User: My target is a RelE/ParE family toxin from a type II toxin-antitoxin system of Phascolarctobacterium.

Target sequence: MNVLQKRTFKQAYKKLYPSEKYVVDCEIKKLLENPEIGVQKKQDLRGVYVHKFYITNTLYLLAYTYDPVTLRLILLGVHENFYKNLKIAIK

Starting minibinder, 85 residues: DSELLEKKKRLIEMFDPLDDRAQNIAMKLHDEGAKFDELSPTEKKFVKLHDKIYKELSKPDPDEKEFRKMLAEFEKLLDELEAQQ

Modelled complex:
């Protein structure tokens, strides 16, 4: 399965410290093994999944889409404004 | 550490169905351009409790009893707001 990254994901990922990037990389590997672990979204976000995980004590959200050959990473962040930003990112 | 992580995962799993419903409402409020001061009393409680639940999940050791209490109240708010749609 190939990994593609949207600009919105790259921008958030770039701001992370190396230890935080390591955690995100581990969670991406989990998604590569089983992309169904995220919660599937509906309506304006149909086809998008959101995976929640911790970096230290902070709960992060990772939005993505996938098909049998590609995992597409859309957005990474905390809950505030996440879904507003996600709606913008998929347009 | 491991026991605490599993507890947090359980709490997230209890919250996920309610959070999915909550995001639909939150996006509609945003699309309508509503400012917090313009929200109804129920909508204000919803926004505050939604944030409070996330704050509890961000504590080093979330209180499961308090968390379940918050989810029960949150579900009532979701039921009420969804009935208005």
């Amino acid at each position: 399965m190939n990994v593609l990254q949207k600009r919105t994901f790259k921008q958030a990922y770039k701001k992370l410290y190396p230890s935080e990037k390591y955690v995100v990389d581990c969670e991406i590997k989990k998604l590569l093994e089983n992309p169904e672990i995220g919660v599937q979204k509906k309506q304006d976000l149909r086809g998008v999944y959101v995976h929640k995980f911790y970096i230290t004590n902070t709960l992060y959200l990772l939005a993505y889409t996938y098909d049998p050959v590609t995992l597409r990473l859309i957005l990474l962040g905390v809950h505030e404004n996440f879904y507003k930003n996600l709606k913008i990112a998929i347009k | 550490d491991s026991e605490l992580l599993e507890k947090k995962k359980r709490l997230i799993e209890m919250f996920d169905p309610l959070d999915d419903r909550a995001q639909n409402i939150a996006m509609k409020l945003h699309d309508e351009g509503a400012k917090f001061d313009e929200l109804s009393p129920t909508e204000k409680k919803f926004v505050k409790l939604h944030d409070k639940i996330y704050k509890e999940l961000s504590k080093p050791d979330p209180d499961e009893k308090e968390f379940r209490k918050m989810l029960a109240e949150f579900e009532k708010l979701l039921d009420e707001l969804e009935a208005q749609q």

Where does the binder sit?

Model: It covers the target's strand residues K52, Y54 and L59, loops around K41 and H79, and a helix carrying Y83 and K87. Binder helix 1 offers acidic groups to the lysines and nonpolar groups to the surfaces between them, while helix 2 meets target L59 and H79. All structures and outcomes here are computed predictions, and real binding may differ.

User: Take the starting design as the template, replacing it whenever a mutant does better. Is the D19N, D51E mutant worth pursuing for binding?

Model: No, it is predicted to bind far worse. Binder D19, in helix 1, forms a salt bridge with target K52, which neutral asparagine cannot do. Binder D51, in helix 2, hydrogen-bonds to target H79 near the negative E80, where a longer acid may fit poorly. The mutant has no reliable placement, so either swap could be responsible.

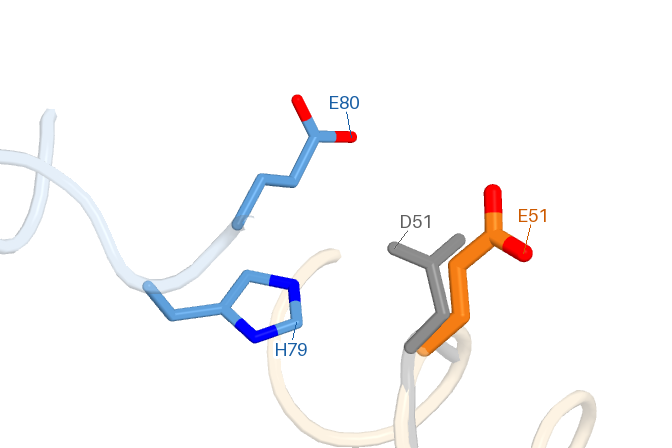
D51E is overlaid on the template's pose, with the old side chain gray, the new one orange, and target H79 and E80 blue. Throughout, dashed lines are the polar contacts of just the one model drawn; some don't hold up in repeat predictions, and the text doesn't count them.

User: Does the D19M, S58N mutant lose affinity for the target?

Model: Yes, predicted affinity falls sharply. Methionine cannot keep the salt bridge to target K52, whereas binder S58, in helix 2, only grazes the target. The lost charge is a plausible cause, but the new complex is too uncertain to confirm it.

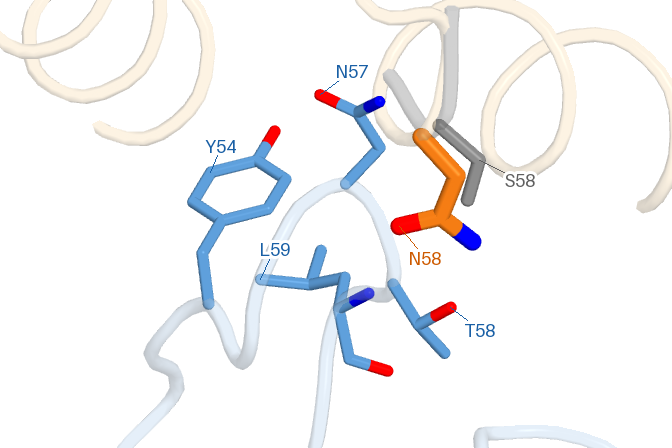
S58N is overlaid on the template's pose beside target Y54, N57, T58 and L59.

User: If we swap in L57A and S58N, does the binder hold on any differently?

Model: Yes, it is expected to hold on better, and becomes the template. Binder A57 keeps its backbone hydrogen bond to target Y54 but loses leucine's contact with target L59. Binder N58 gains a hydrogen bond to the L59 backbone, which may outweigh that loss.

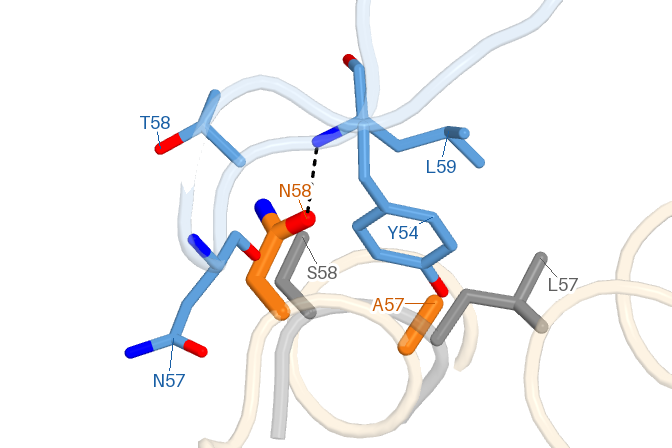
L57A and S58N are shown with target Y54, N57, T58 and L59.

User: State how N24M with A57L alters the interaction.

Model: The modelled interaction is enhanced, and both swaps carry forward. In helix 1, N24 has no lasting contact, while methionine reaches target Q43. The restored leucine again rests against target L59. Both add nonpolar contact, so either may contribute.

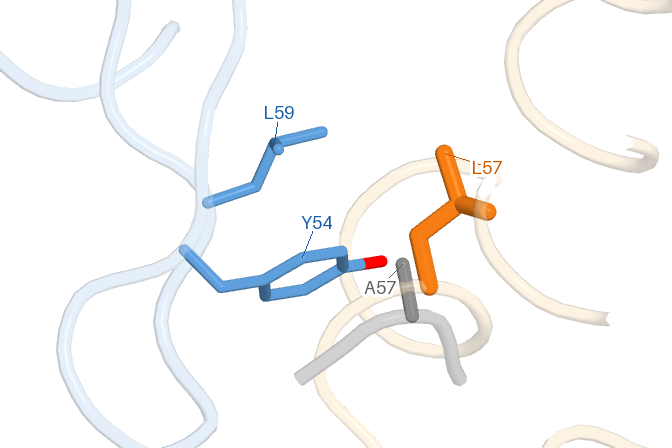
A57L is shown beside target Y54 and L59.

User: Would the M27I, Y54I mutant outcompete the template?

Model: No, it is predicted to lose by a wide margin. Binder position 27, in helix 1, trades target L45 for K87. Binder Y54, in helix 2, spans target K52, L59 and H79, but isoleucine reaches only H79. The broad ring probably fills space that a shorter chain cannot.

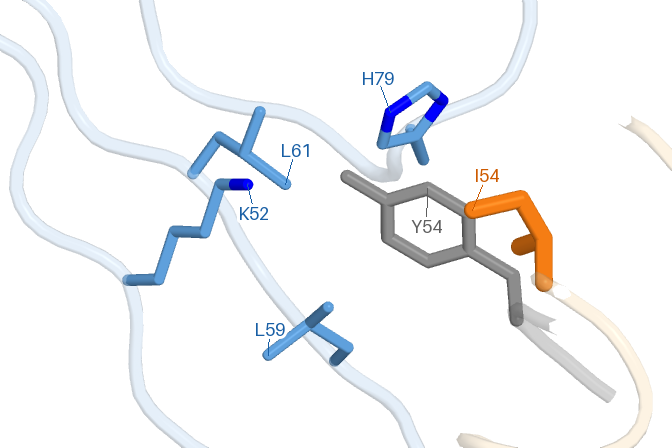
Y54I is shown with target K52, L59, L61 and H79.

User: Is the I12W, Q23W mutant worth pursuing?

Model: No, computed binding is far worse. In the template's helix 1, I12 nestles against target Y54 and L59, and Q23 against target K41 and Y83. Tryptophan may be too bulky at either spot, though there is no dependable arrangement to inspect.

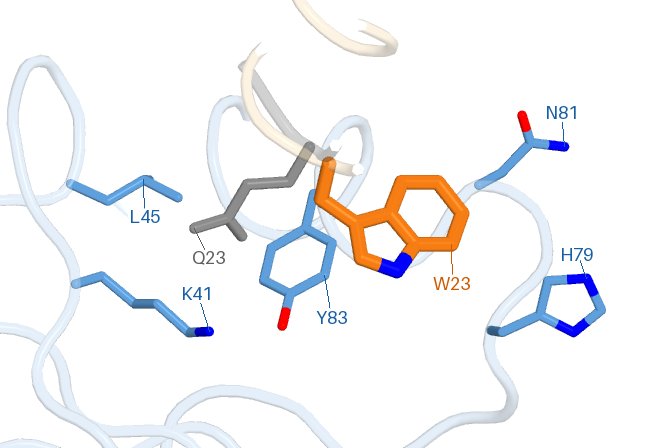
Q23W is shown among target K41, L45, H79, N81 and Y83.

User: Does the K8R, Q23A mutant lose affinity?

Model: No, it makes a large predicted gain and becomes the template. In helix 1, R8 keeps lysine's contacts with target Y54 and N57, and adds a hydrogen bond to the target T56 backbone, in keeping with arginine's extra donors. Binder A23 gives up target K41 but still touches Y83. Binder D19 now hydrogen-bonds to that tyrosine and binder M24 reaches target L45, so the small alanine may let the helix settle closer.

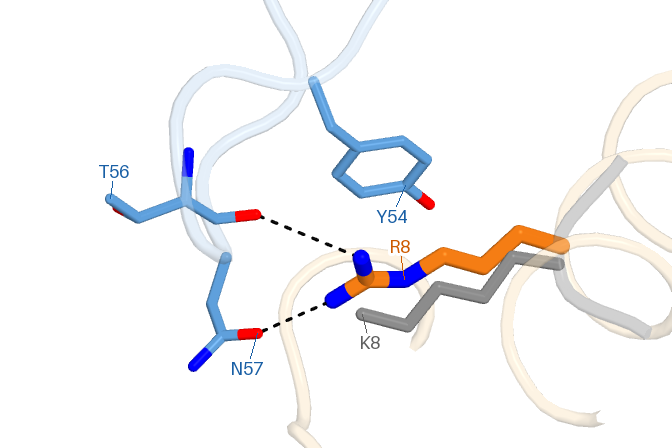
K8R is shown with target Y54, T56 and N57.

User: With M27Y and Y54E swapped in, does the binder hold on any differently?

Model: Yes, its predicted hold is much weaker, with no trustworthy docking. Binder M27 lies among target L45, Y83 and K87, where a rigid ring may not fit. Y54E replaces the binder's aromatic surface with a charge beside nonpolar target L59. Either could be costly.

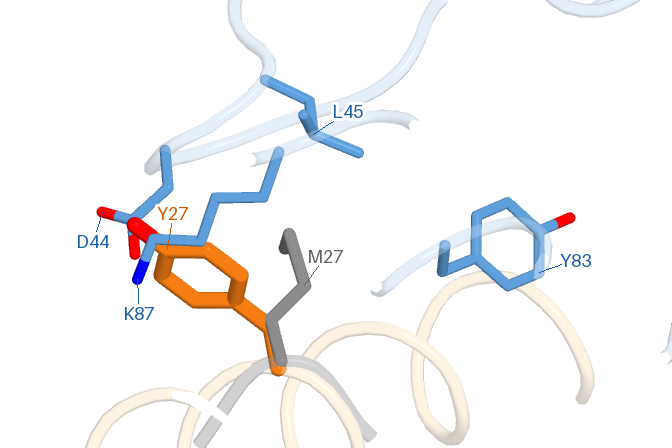
M27Y is overlaid on the template's pose near target D44, L45, Y83 and K87.

User: State how D51K with Y54M alters the interaction.

Model: The computed interaction is greatly diminished. Binder K51 loses aspartate's hydrogen bond to target H79 and finds no stable partner, despite the nearby target E80. Binder M54 touches H79 but loses target K52 and L59. Binder I12 and L57 also come off L59, suggesting that the whole patch loosens.

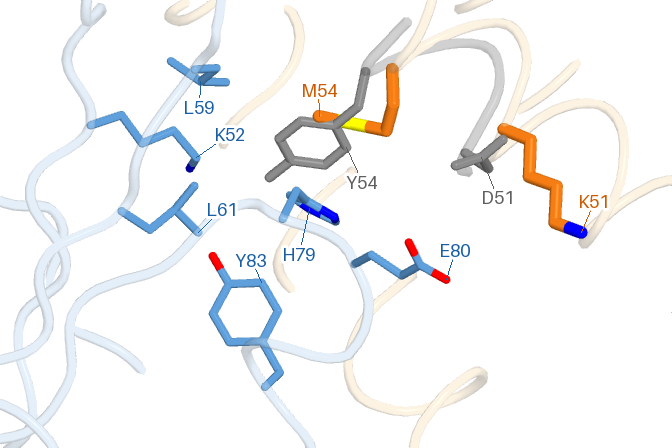
Y54M and D51K are shown with target K52, L59, H79 and E80.

User: Would the R8W, L57W mutant outcompete the template?

Model: No, it is expected to fall far behind. Tryptophan is unlikely to reproduce arginine's hydrogen bonds to target T56 and N57, and at binder position 57 it may crowd target L59. Both are inferences, as the mutant cannot be placed reliably.

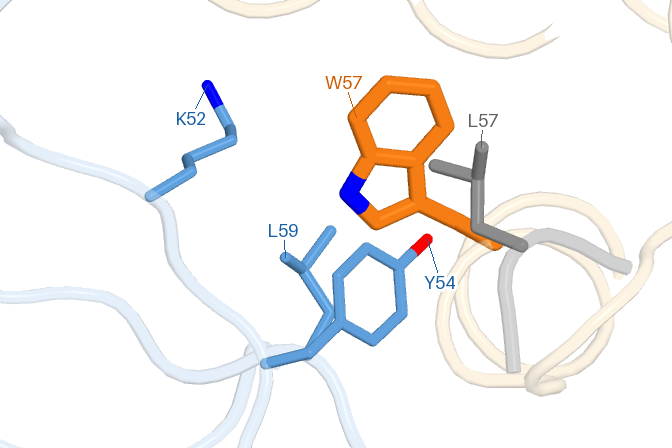
L57W is overlaid on the template's pose beside target K52, Y54 and L59.

User: Is the D20A, Y54F mutant worth pursuing?

Model: Not for binding, which is predicted to be about the same, so the template stays. Phenylalanine keeps the contacts with target K52, L59 and H79, suggesting that the ring matters more than the hydroxyl. D20A removes helix 1's salt bridge to target K41 at no evident cost, though a new contact between binder H50 and target Y83 could compensate.

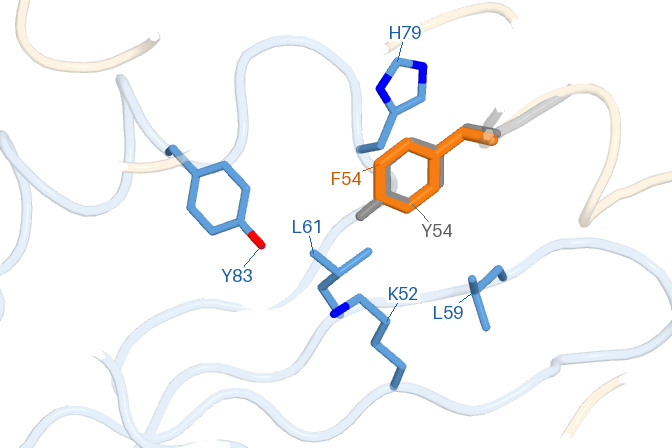
Y54F is shown with target K52, L59, H79 and Y83.

User: Does the I12W, D20Y mutant lose affinity?

Model: Yes, modelled affinity drops steeply, and no clear binding mode emerges. The swaps replace the isoleucine against target L59 and the acid paired with target K41. Losing that acid appears tolerable with alanine, so added bulk at one or both positions is the likelier problem.

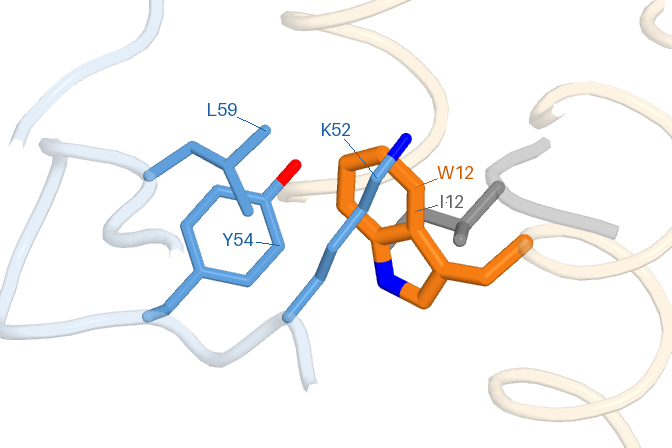
I12W is shown beside target K52, Y54 and L59.

User: If we swap in R8Q and A23Q, does the hold change?

Model: Yes, the binder is predicted to lose much of its hold. Its Q8 still leans on target Y54 but lacks the hydrogen bonds to T56 and N57. Binder Q23 still touches target Y83, yet binder D19 loses Y83 and binder M24 loses target L45. This undoes the contacts gained with K8R and Q23A, without separating the two positions.

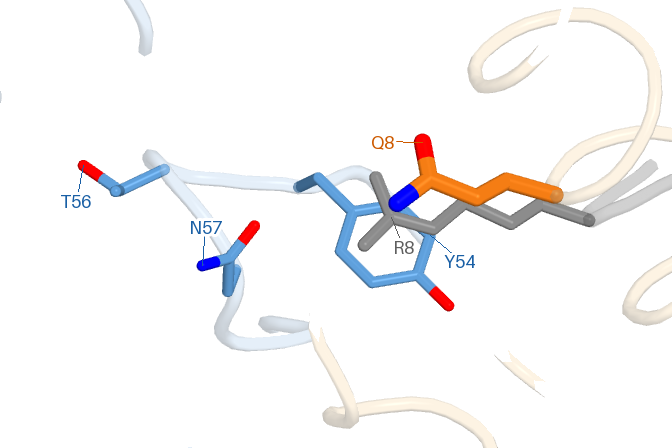
R8Q is shown with target Y54, T56 and N57.

User: State how A26E with M27I alters the interaction.

Model: The predicted interaction is enhanced, making this the template. In helix 1, A26 has no regular partner, whereas glutamate lies against target N81 and Y83 and hydrogen-bonds to the backbone of F82, Y83 and K84. These begin a helix, where free backbone NH groups suit a carboxylate. Binder I27 keeps target L45 and K87, trading Y83 for D44. Glutamate looks the likelier contributor, though it is not tested alone.

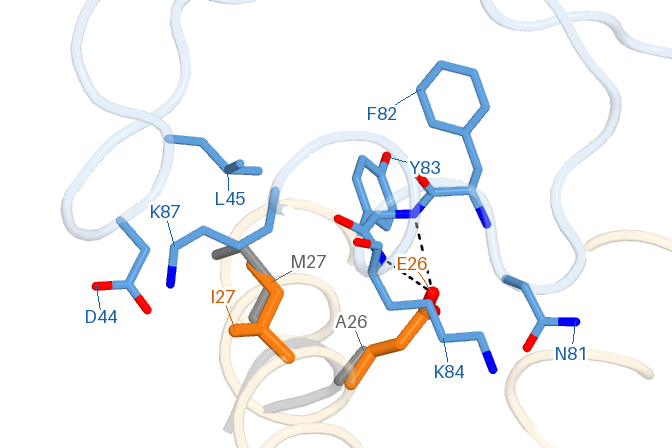
M27I and A26E are shown with target D44, L45, N81, F82, Y83, K84 and K87.

User: Would the E6A, H50L mutant outcompete the template?

Model: Plausibly not; they are predicted to be evenly matched, and the template stays. Binder position 6, in helix 1, has no persistent contact either way, and position 50, in helix 2, only brushes target H79. Binder D51 loses its packing against H79, and binder Y54 against target K52, with no apparent penalty.

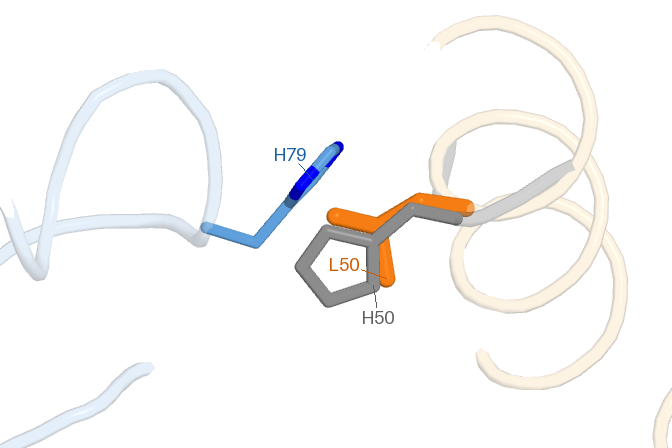
H50L is shown near target H79.

User: Is the D19V, I27Y mutant worth pursuing?

Model: No, it is expected to bind far worse. Valine can make neither aspartate's salt bridge to target K52 nor its hydrogen bond to target Y83. Tyrosine may also overfill the space by target D44, L45 and K87. With the placement uncertain, neither swap can be singled out.

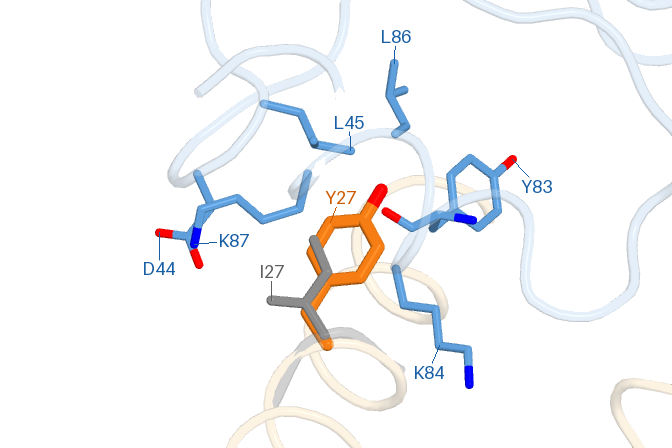
I27Y is overlaid on the template's pose among target D44, L45, Y83 and K87.

User: Does the A23Y, L57T mutant lose affinity?

Model: Yes, the computed loss is large. Binder Y23 adds contacts with target K41 and L45 and a hydrogen bond to the K42 backbone, but binder D19 loses target Y83 and binder D16 loses target V39. Binder T57 gains a hydrogen bond to target Y54 while giving up L59. The new contacts seem to displace more useful ones.

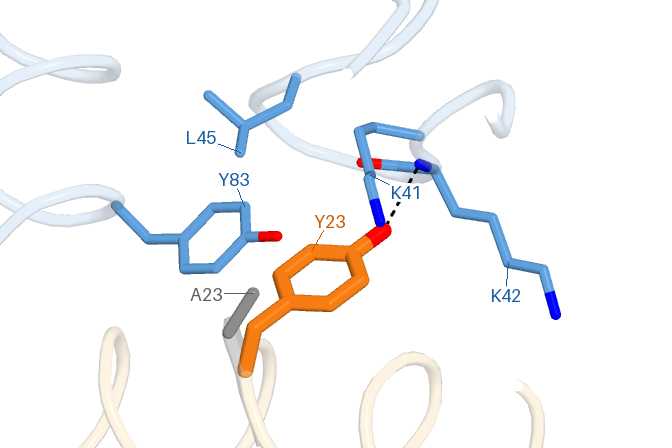
A23Y is shown with target K41, K42, L45 and Y83.

User: With R8T and D51Q swapped in, does the binder hold on any differently?

Model: Yes, its modelled hold is weaker. Binder T8 still touches target Y54 but loses the hydrogen bond to target N57. Likewise, binder Q51 rests on target H79 without hydrogen-bonding to it. Either missing bond could explain the decline.

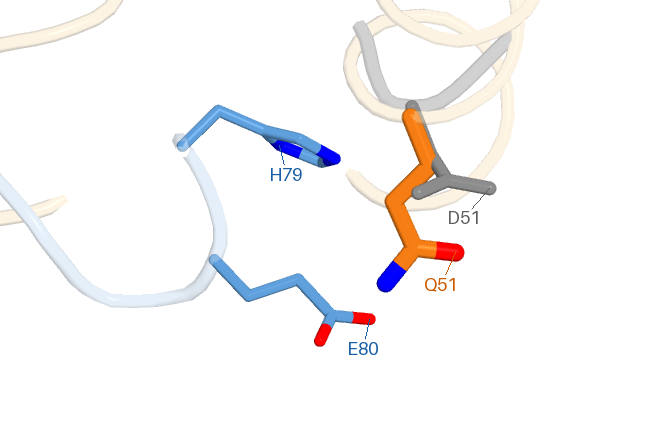
D51Q is shown beside target H79 and E80.

User: Which design comes out best overall?

Model: The one carrying K8R, Q23A, N24M, A26E, M27I and S58N. It is predicted to bind far better than the start, with a confidently modelled interface.

Final sequence: DSELLEKRKRLIEMFDPLDDRAAMIEIKLHDEGAKFDELSPTEKKFVKLHDKIYKELNKPDPDEKEFRKMLAEFEKLLDELEAQQ

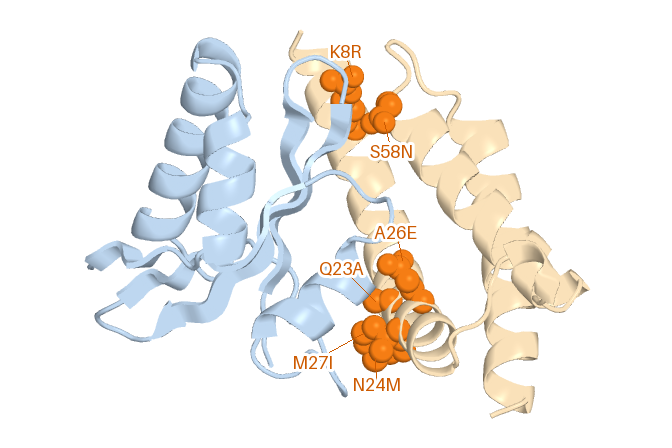
The final complex is shown with the target pale blue, the binder pale orange, and side chains that differ from the start as orange spheres.

User: What does this target want from a binder?

Model: The swaps come in pairs, so individual roles are inferred. On binder helix 1, the predictions favor arginine at 8 by target Y54 and N57, aspartates at 16 and 19 for target K52, and glutamate at 26 to cap the target helix beginning at F82. They also favor a small residue at 23 against target Y83, and medium nonpolar chains at 12, facing target L59, and at 24 and 27, facing target L45.

On helix 2, they favor aspartate at 51 for target H79, tyrosine or phenylalanine at 54, leucine at 57 against target L59, and asparagine at 58 for that residue's backbone. Binder positions 6 and 50 look tolerant, and 20 appears to accept alanine.

They disfavor mutants that remove the binder's acid at 19 or 51, its ring at 54 or its hydrogen bonds at 8, as well as those with tryptophan or tyrosine at 8, 12, 20, 23, 27 or 57, wherever these are tried.